The binder covers a patch of a putative ester cyclase from Actinomycetes where helices and loops meet, presenting leucines and aromatic rings among polar side chains.

Target sequence: MTMGNDPGALASAILKVYESGDIARVDDLISPDLIDHNQPLGTASGIDAVRVLVGAVKEGFSDTRIEEIFQGLTTDGWVVSQWRMTGVHTGDWFGTPATGRSVSFTGIDLWRAADGKMVEVRHAEDLLQLQAQLTA

Starting minibinder, 63 residues: MRELTTEESLKFHLARQVMRELGYSEEDAQELARQVKSGELNAKEFNEKLREINAEYGRKLAQ

Co-folded model of the target and the binder:
Amino acid sequence: MTMGNDPGALASAILKVYESGDIARVDDLISPDLIDHNQPLGTASGIDAVRVLVGAVKEGFSDTRIEEIFQGLTTDGWVVSQWRMTGVHTGDWFGTPATGRSVSFTGIDLWRAADGKMVEVRHAEDLLQLQAQLTA
Amino acid sequence: MRELTTEESLKFHLARQVMRELGYSEEDAQELARQVKSGELNAKEFNEKLREINAEYGRKLAQ
């Protein structure tokens, strides 16, 4: 079953992919031509960055849960999704070895869909909140 | 000079944010990226730099 004609359902499904670590589902939800307007350095593929991040969350954290705090639609068709991730830091996270600490941090994504897949994203995550928890 | 891999780009993105909080200049952050792209830092050395930066951040937060 796909959620291809419901951009809100696509946004929620992406959060479930990060929660489960099921990288194979990324291709079902996100276009290979995804434009990530906040992509660092501008040289990496947007969909490849999603795959790397899904894998990094799976490697770095156990008991991962992602709560969707709210979802909305802008007048020009962006799905806004605010979320909170919680988990336990039990593996490597971008060079930080496991600390055993519980974490909680938030983010906001703006998604645009076409043809049943996400084709554009804008996003911000409170990564300093996460990093502070790993060093406290 | 080669391009960063996706994983390296994400590591650098995180490191850059921490460095900014620590008062490093943008030039300092870009020098780190340059060293990785030139091969001056291999993967192990890049990870060691990241650990050093994160440890400095932890010390700052403890003040």
């Amino acid at each position: 079953m796909t959620m291809g004609n419901d951009p809100g359902a696509l946004a929620s499904a992406i959060l479930k992919v990060y929660e489960s670590g099921d990288i194979a589902r990324v291709d079902d939800l996100i276009s290979p031509d995804l434009i990530d307007h906040n992509q660092p350095l501008g040289t990496a593929s947007g969909i490849d960055a999603v795959r790397v991040l899904v894998g990094a969350v799976k490697e770095g954290f156990s008991d991962t849960r992602i709560e969707e705090i709210f979802q909305g639609l802008t007048t020009d068709g962006w799905v806004v999704s605010q979320w909170r991730m919680t988990g336990v830091h039990t593996g490597d996270w971008f060079g930080t070895p496991a600390t055993g600490r519980s974490v909680s941090f938030t983010g906001i994504d703006l998604w645009r869909a076409a043809d049943g897949k996400m084709v554009e994203v804008r996003h911000a995550e409170d990564l300093l909140q996460l990093q502070a928890q790993l060093t406290a | 000079m080669r391009e960063l891999t996706t994983e390296e780009s994400l590591k650098f993105h995180l490191a850059r944010q921490v460095m900014r909080e620590l008062g490093y200049s943008e030039e300092d952050a870009q020098e780190l990226a340059r060293q990785v792209k030139s091969g001056e830092l291999n993967a192990k050395e890049f990870n060691e730099k990241l650990r050093e930066i994160n440890a400095e951040y932890g010390r700052k937060l403890a003040q």

Binder helix 1 runs from target D48 and V52 past P40 and F94 to L127 and L128, while binder helix 3 meets target T96, Q131 and A132. All structures here are computed, so every effect on binding is a prediction rather than a measurement. Each round changes the reference, meaning the best binder so far, and is judged against it.

Round 1. Does S9Q leave predicted binding better or worse than the reference?

Result: Neither; it looks about equal. In helix 1, S9 only grazes target P40 and T43. Glutamine rests against target L41 and A44 and hydrogen-bonds to T43 and the A44 backbone. The cost of taking polar groups out of water may cancel the gain. S9 stays.

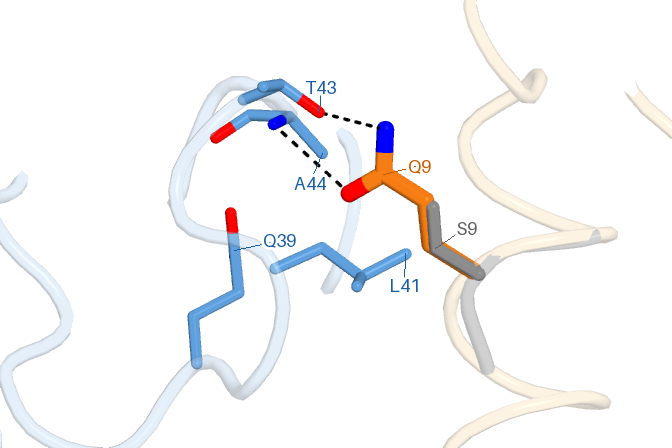
S9Q, with the old side chain gray, the new one orange, and target Q39, L41, T43 and A44 blue. These views use one predicted model apiece and draw its polar contacts as dashes; the text follows the consensus of the predictions, so the two can differ.

Round 2. Should V18F with Y57L be considered a gain-of-binding variant?

Result: No, it is predicted to be neutral. In helix 1, F18 presses on target L128 and Q131, which valine hardly reaches. In helix 3, L57 keeps target Q131 but trades A132 for L128. Elsewhere, binder N54 shifts a hydrogen bond from target Q131 to the F94 backbone, and binder T6 loses its bond to target D48. Gains and losses may balance, and neither change is kept.

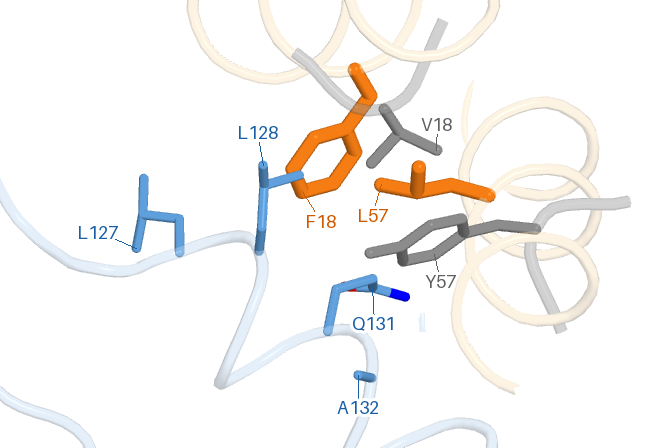
Y57L and V18F beside target L127, L128, Q131 and A132.

Round 3. Is L14I with Y57F worth synthesizing for tighter binding?

Result: Likely so, as predicted binding improves. In helix 1, L14 touches target L127 and Q131, whereas isoleucine meets W93, F94 and Q131, plausibly a better hydrophobic fit. F57 keeps tyrosine's contacts with target Q131 and A132 without the hydroxyl. Credit cannot be divided between the changes, and both enter the reference.

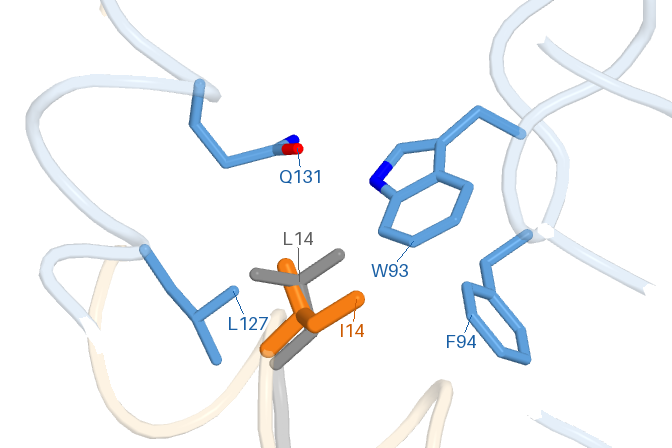
L14I among target W93, F94, L127 and Q131.

Round 4. If I introduce I14D and G58S, does binding go down?

Result: Yes, predicted binding drops sharply. The variant has no reliable modelled placement, so its contacts are unknown. Aspartate would put a charge where I14 meets target W93 and F94, and serine adds bulk where helix 3 skims target T135. The buried charge is the likelier culprit, though it is not tested alone. Both changes are discarded.

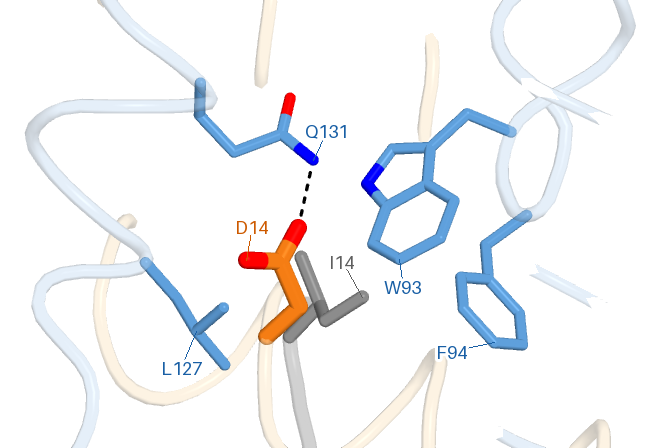
I14D with target W93, F94, L127 and Q131.

Round 5. In which direction do F12I and V18F push binding?

Result: Steeply downward, in the prediction. In helix 1, F12 leans on target L41, but isoleucine finds no lasting contact. F18 extends beyond target Q131 to L127 and L128, while binder I14 leaves target W93 and Q131 for L127. V18F is part of a neutral pair in round 2, so losing F12, or crowding the newer I14, may be responsible. The reference stands.

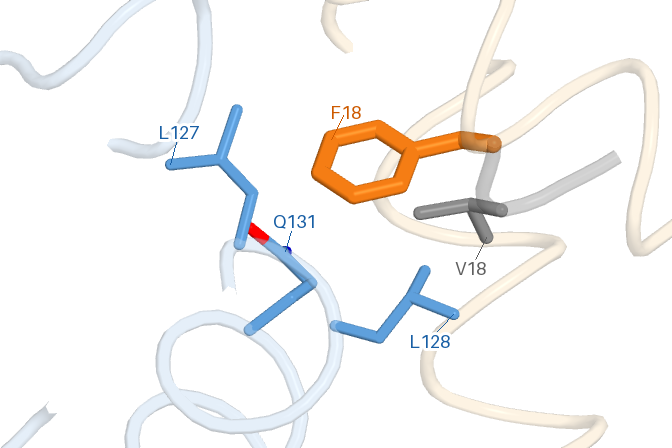
V18F near target L127, L128 and Q131.

Round 6. Suppose someone swaps in K11I and L50W. Is that an upgrade?

Result: No, a predicted downgrade. In helix 1, I11 touches target F94 as lysine does. In helix 3, L50 just brushes that residue, while tryptophan hydrogen-bonds to its backbone and reaches target Q131. However, binder I14 loses target W93 and binder R51 loses target P97, suggesting that the new bulk unsettles existing packing. Neither change is kept.

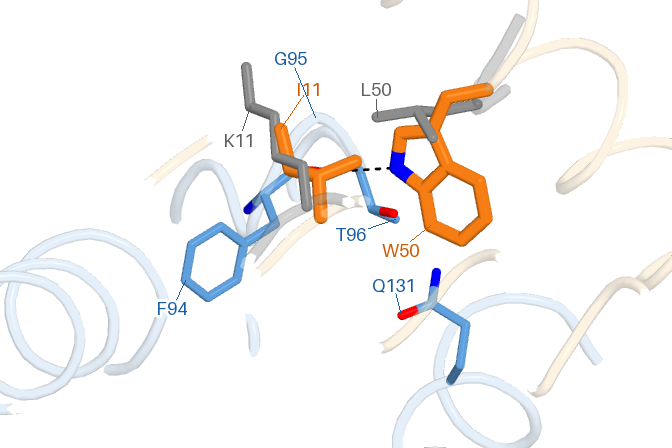
L50W and K11I with target F94, G95, T96 and Q131.

Round 7. Does H13S leave the binder holding the target more or less tightly than the reference does?

Result: Neither; modelled binding is about equal. Serine in helix 1 retains histidine's contact with target P40, although binder F12 loses target L41. The histidine ring appears dispensable, and losing L41 alone probably does not explain round 5. H13 stays.

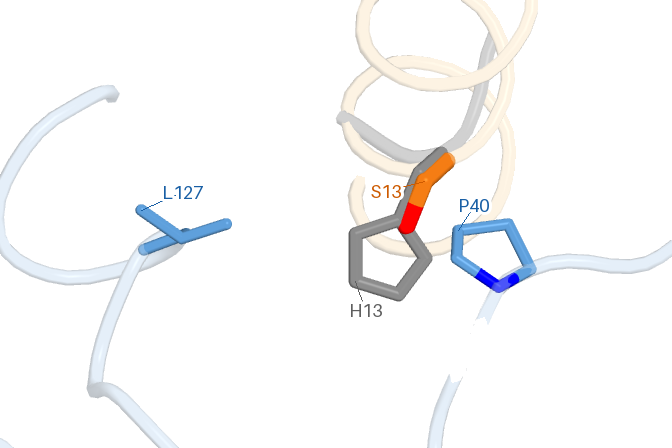
H13S beside target P40 and L127.

Round 8. Does T6V count as a gain-of-binding variant?

Result: No, it is predicted to lose binding. Early in helix 1, both side chains sit against target D48, A49 and V52, but only threonine can hydrogen-bond to D48. Their shapes are similar, so the hydroxyl probably matters. Binder L10 also loses target P40. T6 stays.

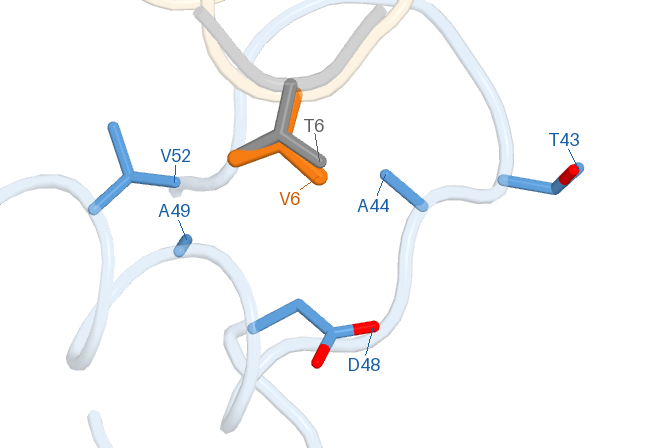
T6V among target T43, A44, D48, A49 and V52.

Round 9. Is F57R with G58A worth making if the goal is tighter binding?

Result: No, it is predicted to bind far worse. No dependable bound arrangement emerges to explain why. Arginine replaces the ring lying on target Q131 and A132 with a flexible, charged chain, and alanine adds a methyl near target T135. Either could disturb helix 3, and neither is kept.

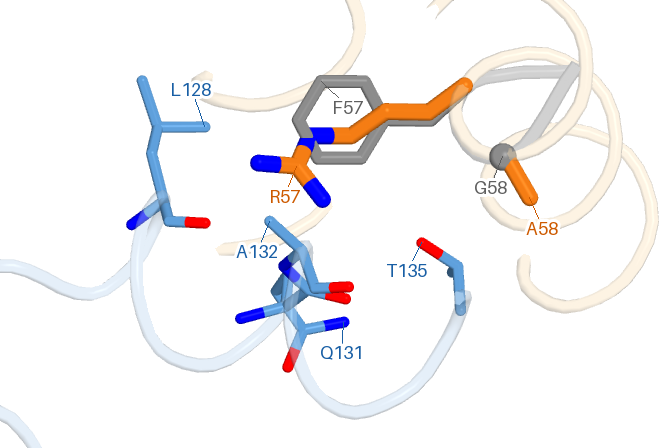
F57R and G58A overlaid on the reference pose, with target L128, Q131, A132 and T135.

Round 10. If I introduce N54T and L61Y, does binding fall?

Result: Yes, predicted binding falls. In helix 3, T54 keeps asparagine's hydrogen bond to target Q131 and touches T135, but loses the bond to T96. Y61 gives up leucine's contact with target A132 without a steady replacement, perhaps because it is too large. A new bond from binder R51 to the target G95 backbone apparently fails to compensate. The reference stands.

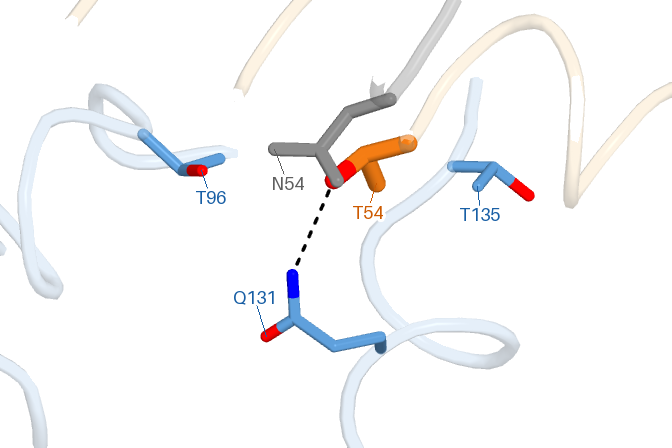
N54T near target T96, Q131 and T135.

Round 11. Which way do Q17L and E21A push binding?

Result: Upward, by prediction. In helix 1, Q17 touches target L128, whereas leucine meets L127. A21 keeps glutamate's contact with target L128. Nonpolar side chains plausibly suit these leucines, even though binder L10 loses target P40. Both changes enter the reference.

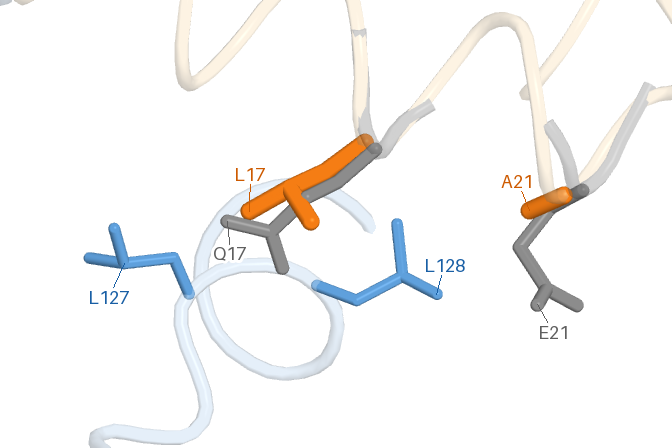
Q17L and E21A facing target L127 and L128.

Round 12. Would swapping in E7D and G58K be an upgrade?

Result: No, a computed downgrade. In helix 1, E7 lies against target F94, while the shorter aspartate only skims F94 and V52. K58 makes fuller contact with target T135 than glycine does. Lost reach at 7 or unwelcome bulk and charge at 58 could be the cause. Both changes are dropped.

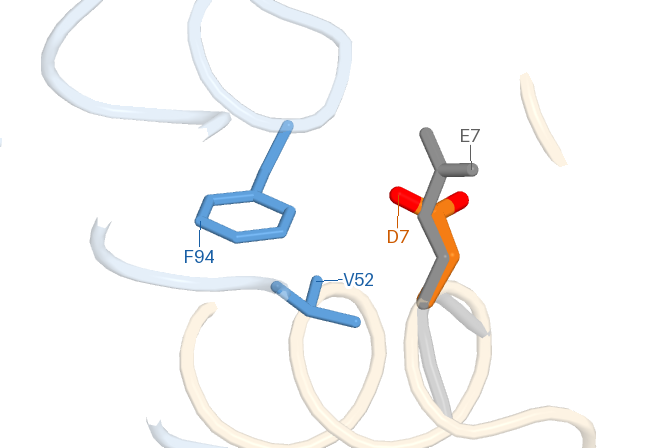
E7D beside target V52 and F94.

Round 13. Does A21E leave binding better or worse than the reference?

Result: Neither; predicted binding is about level. Alanine and glutamate both touch target L128. Since undoing E21A has little effect, Q17L probably supplies the gain in round 11. A21 stays.

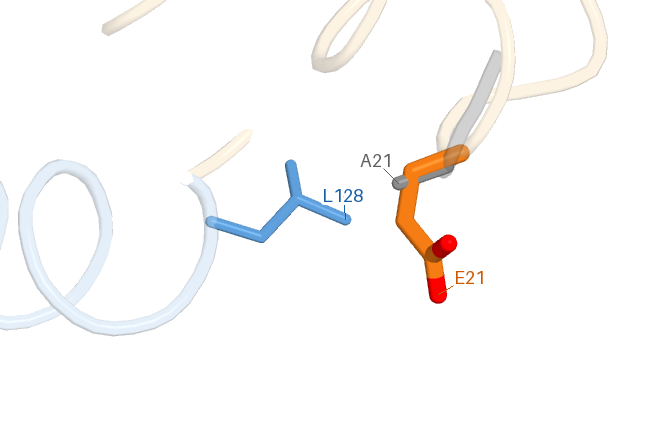
A21E next to target L128.

Round 14. Should N54Y be considered a gain-of-binding variant?

Result: Yes, it gains predicted binding. N54 hydrogen-bonds to target T96 and Q131 and touches T135, whereas tyrosine simply lies against Q131. The contacts alone do not explain the gain, though a broad ring covering surface may be worth more than bonds that compete with water. N54Y enters the reference.

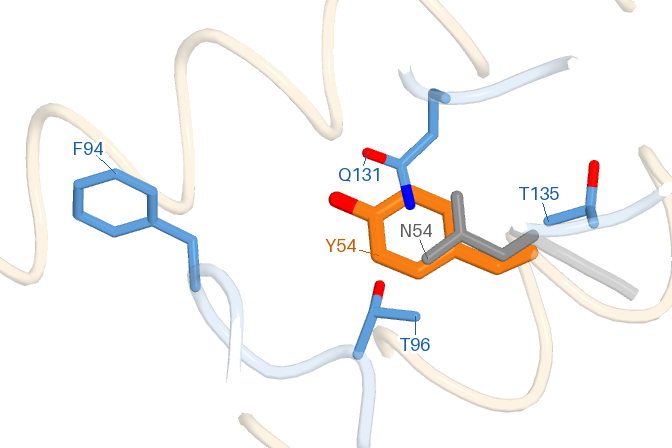
N54Y among target F94, T96, Q131 and T135.

Round 15. Is T6V with H13W worth synthesizing for tighter binding?

Result: No, it is expected to bind worse. W13 keeps target P40 and adds H123 and L127, but V6 again lacks the hydrogen bond to target D48. T6V is unfavorable alone, and the larger ring apparently does not rescue it. Neither change is kept.

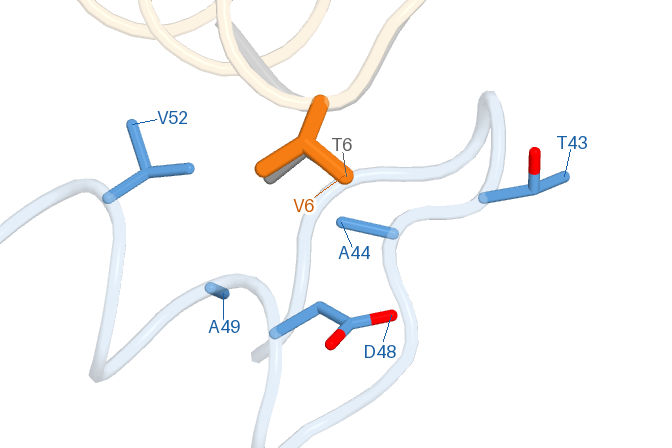
T6V with target T43, A44, D48, A49 and V52.

Round 16. If I introduce H13M and F57Y, does binding go down?

Result: Yes, modelled binding drops. M13 still touches target P40. Y57 keeps target L128 and A132 but loses Q131, and binder S9 loses its hydrogen bond to the target G42 backbone. Together with round 3, this suggests that phenylalanine suits position 57 better than tyrosine, though neither round isolates it. The reference stands.

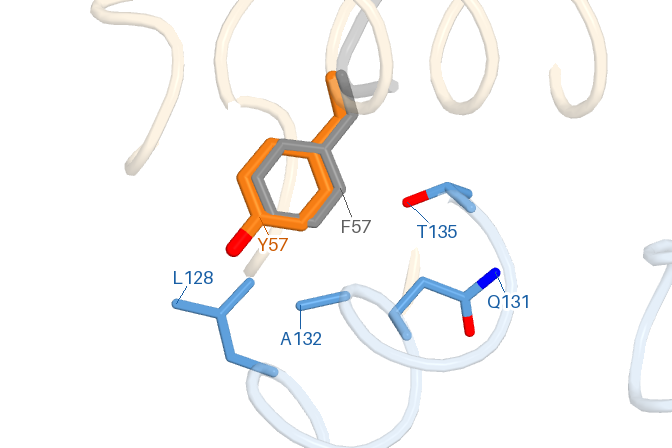
F57Y near target L128, Q131, A132 and T135.

The best design is the reference from round 14, carrying L14I, Q17L, E21A, N54Y and Y57F. It is predicted to bind far better than the start, and its interface is modelled with confidence.

Final sequence: MRELTTEESLKFHIARLVMRALGYSEEDAQELARQVKSGELNAKEFNEKLREIYAEFGRKLAQ

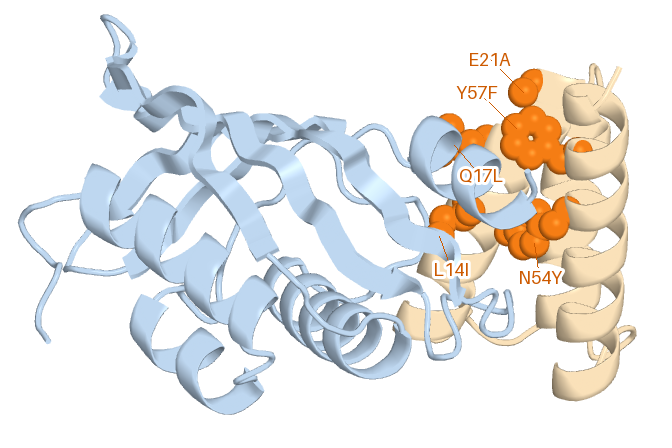
The final complex, with the target pale blue, the binder pale orange and side chains that differ from the start as orange spheres.

For this target, the predictions favor hydrophobic packing supported by a well-placed polar anchor. On binder helix 1, that means the T6 hydroxyl at target D48, L10 against target V52, L53 and F94, and I14 against target W93 and F94, with the long binder side chains E7 and K11 also covering that phenylalanine. Leucine is favored at binder position 17, near target L127, while position 13 tolerates serine and 21 accepts alanine or glutamate. On helix 3, they favor aromatic Y54 and F57 over target Q131, with binder L61 on target A132.

The predictions argue against removing the hydroxyl at binder position 6. Less certainly, because the changes come in pairs, they discourage charge at 14 or 57, replacing G58 or F12, shortening E7, and adding large rings at 18, 50 or 61. Extra contacts alone do not ensure better predicted binding, especially when existing packing is lost.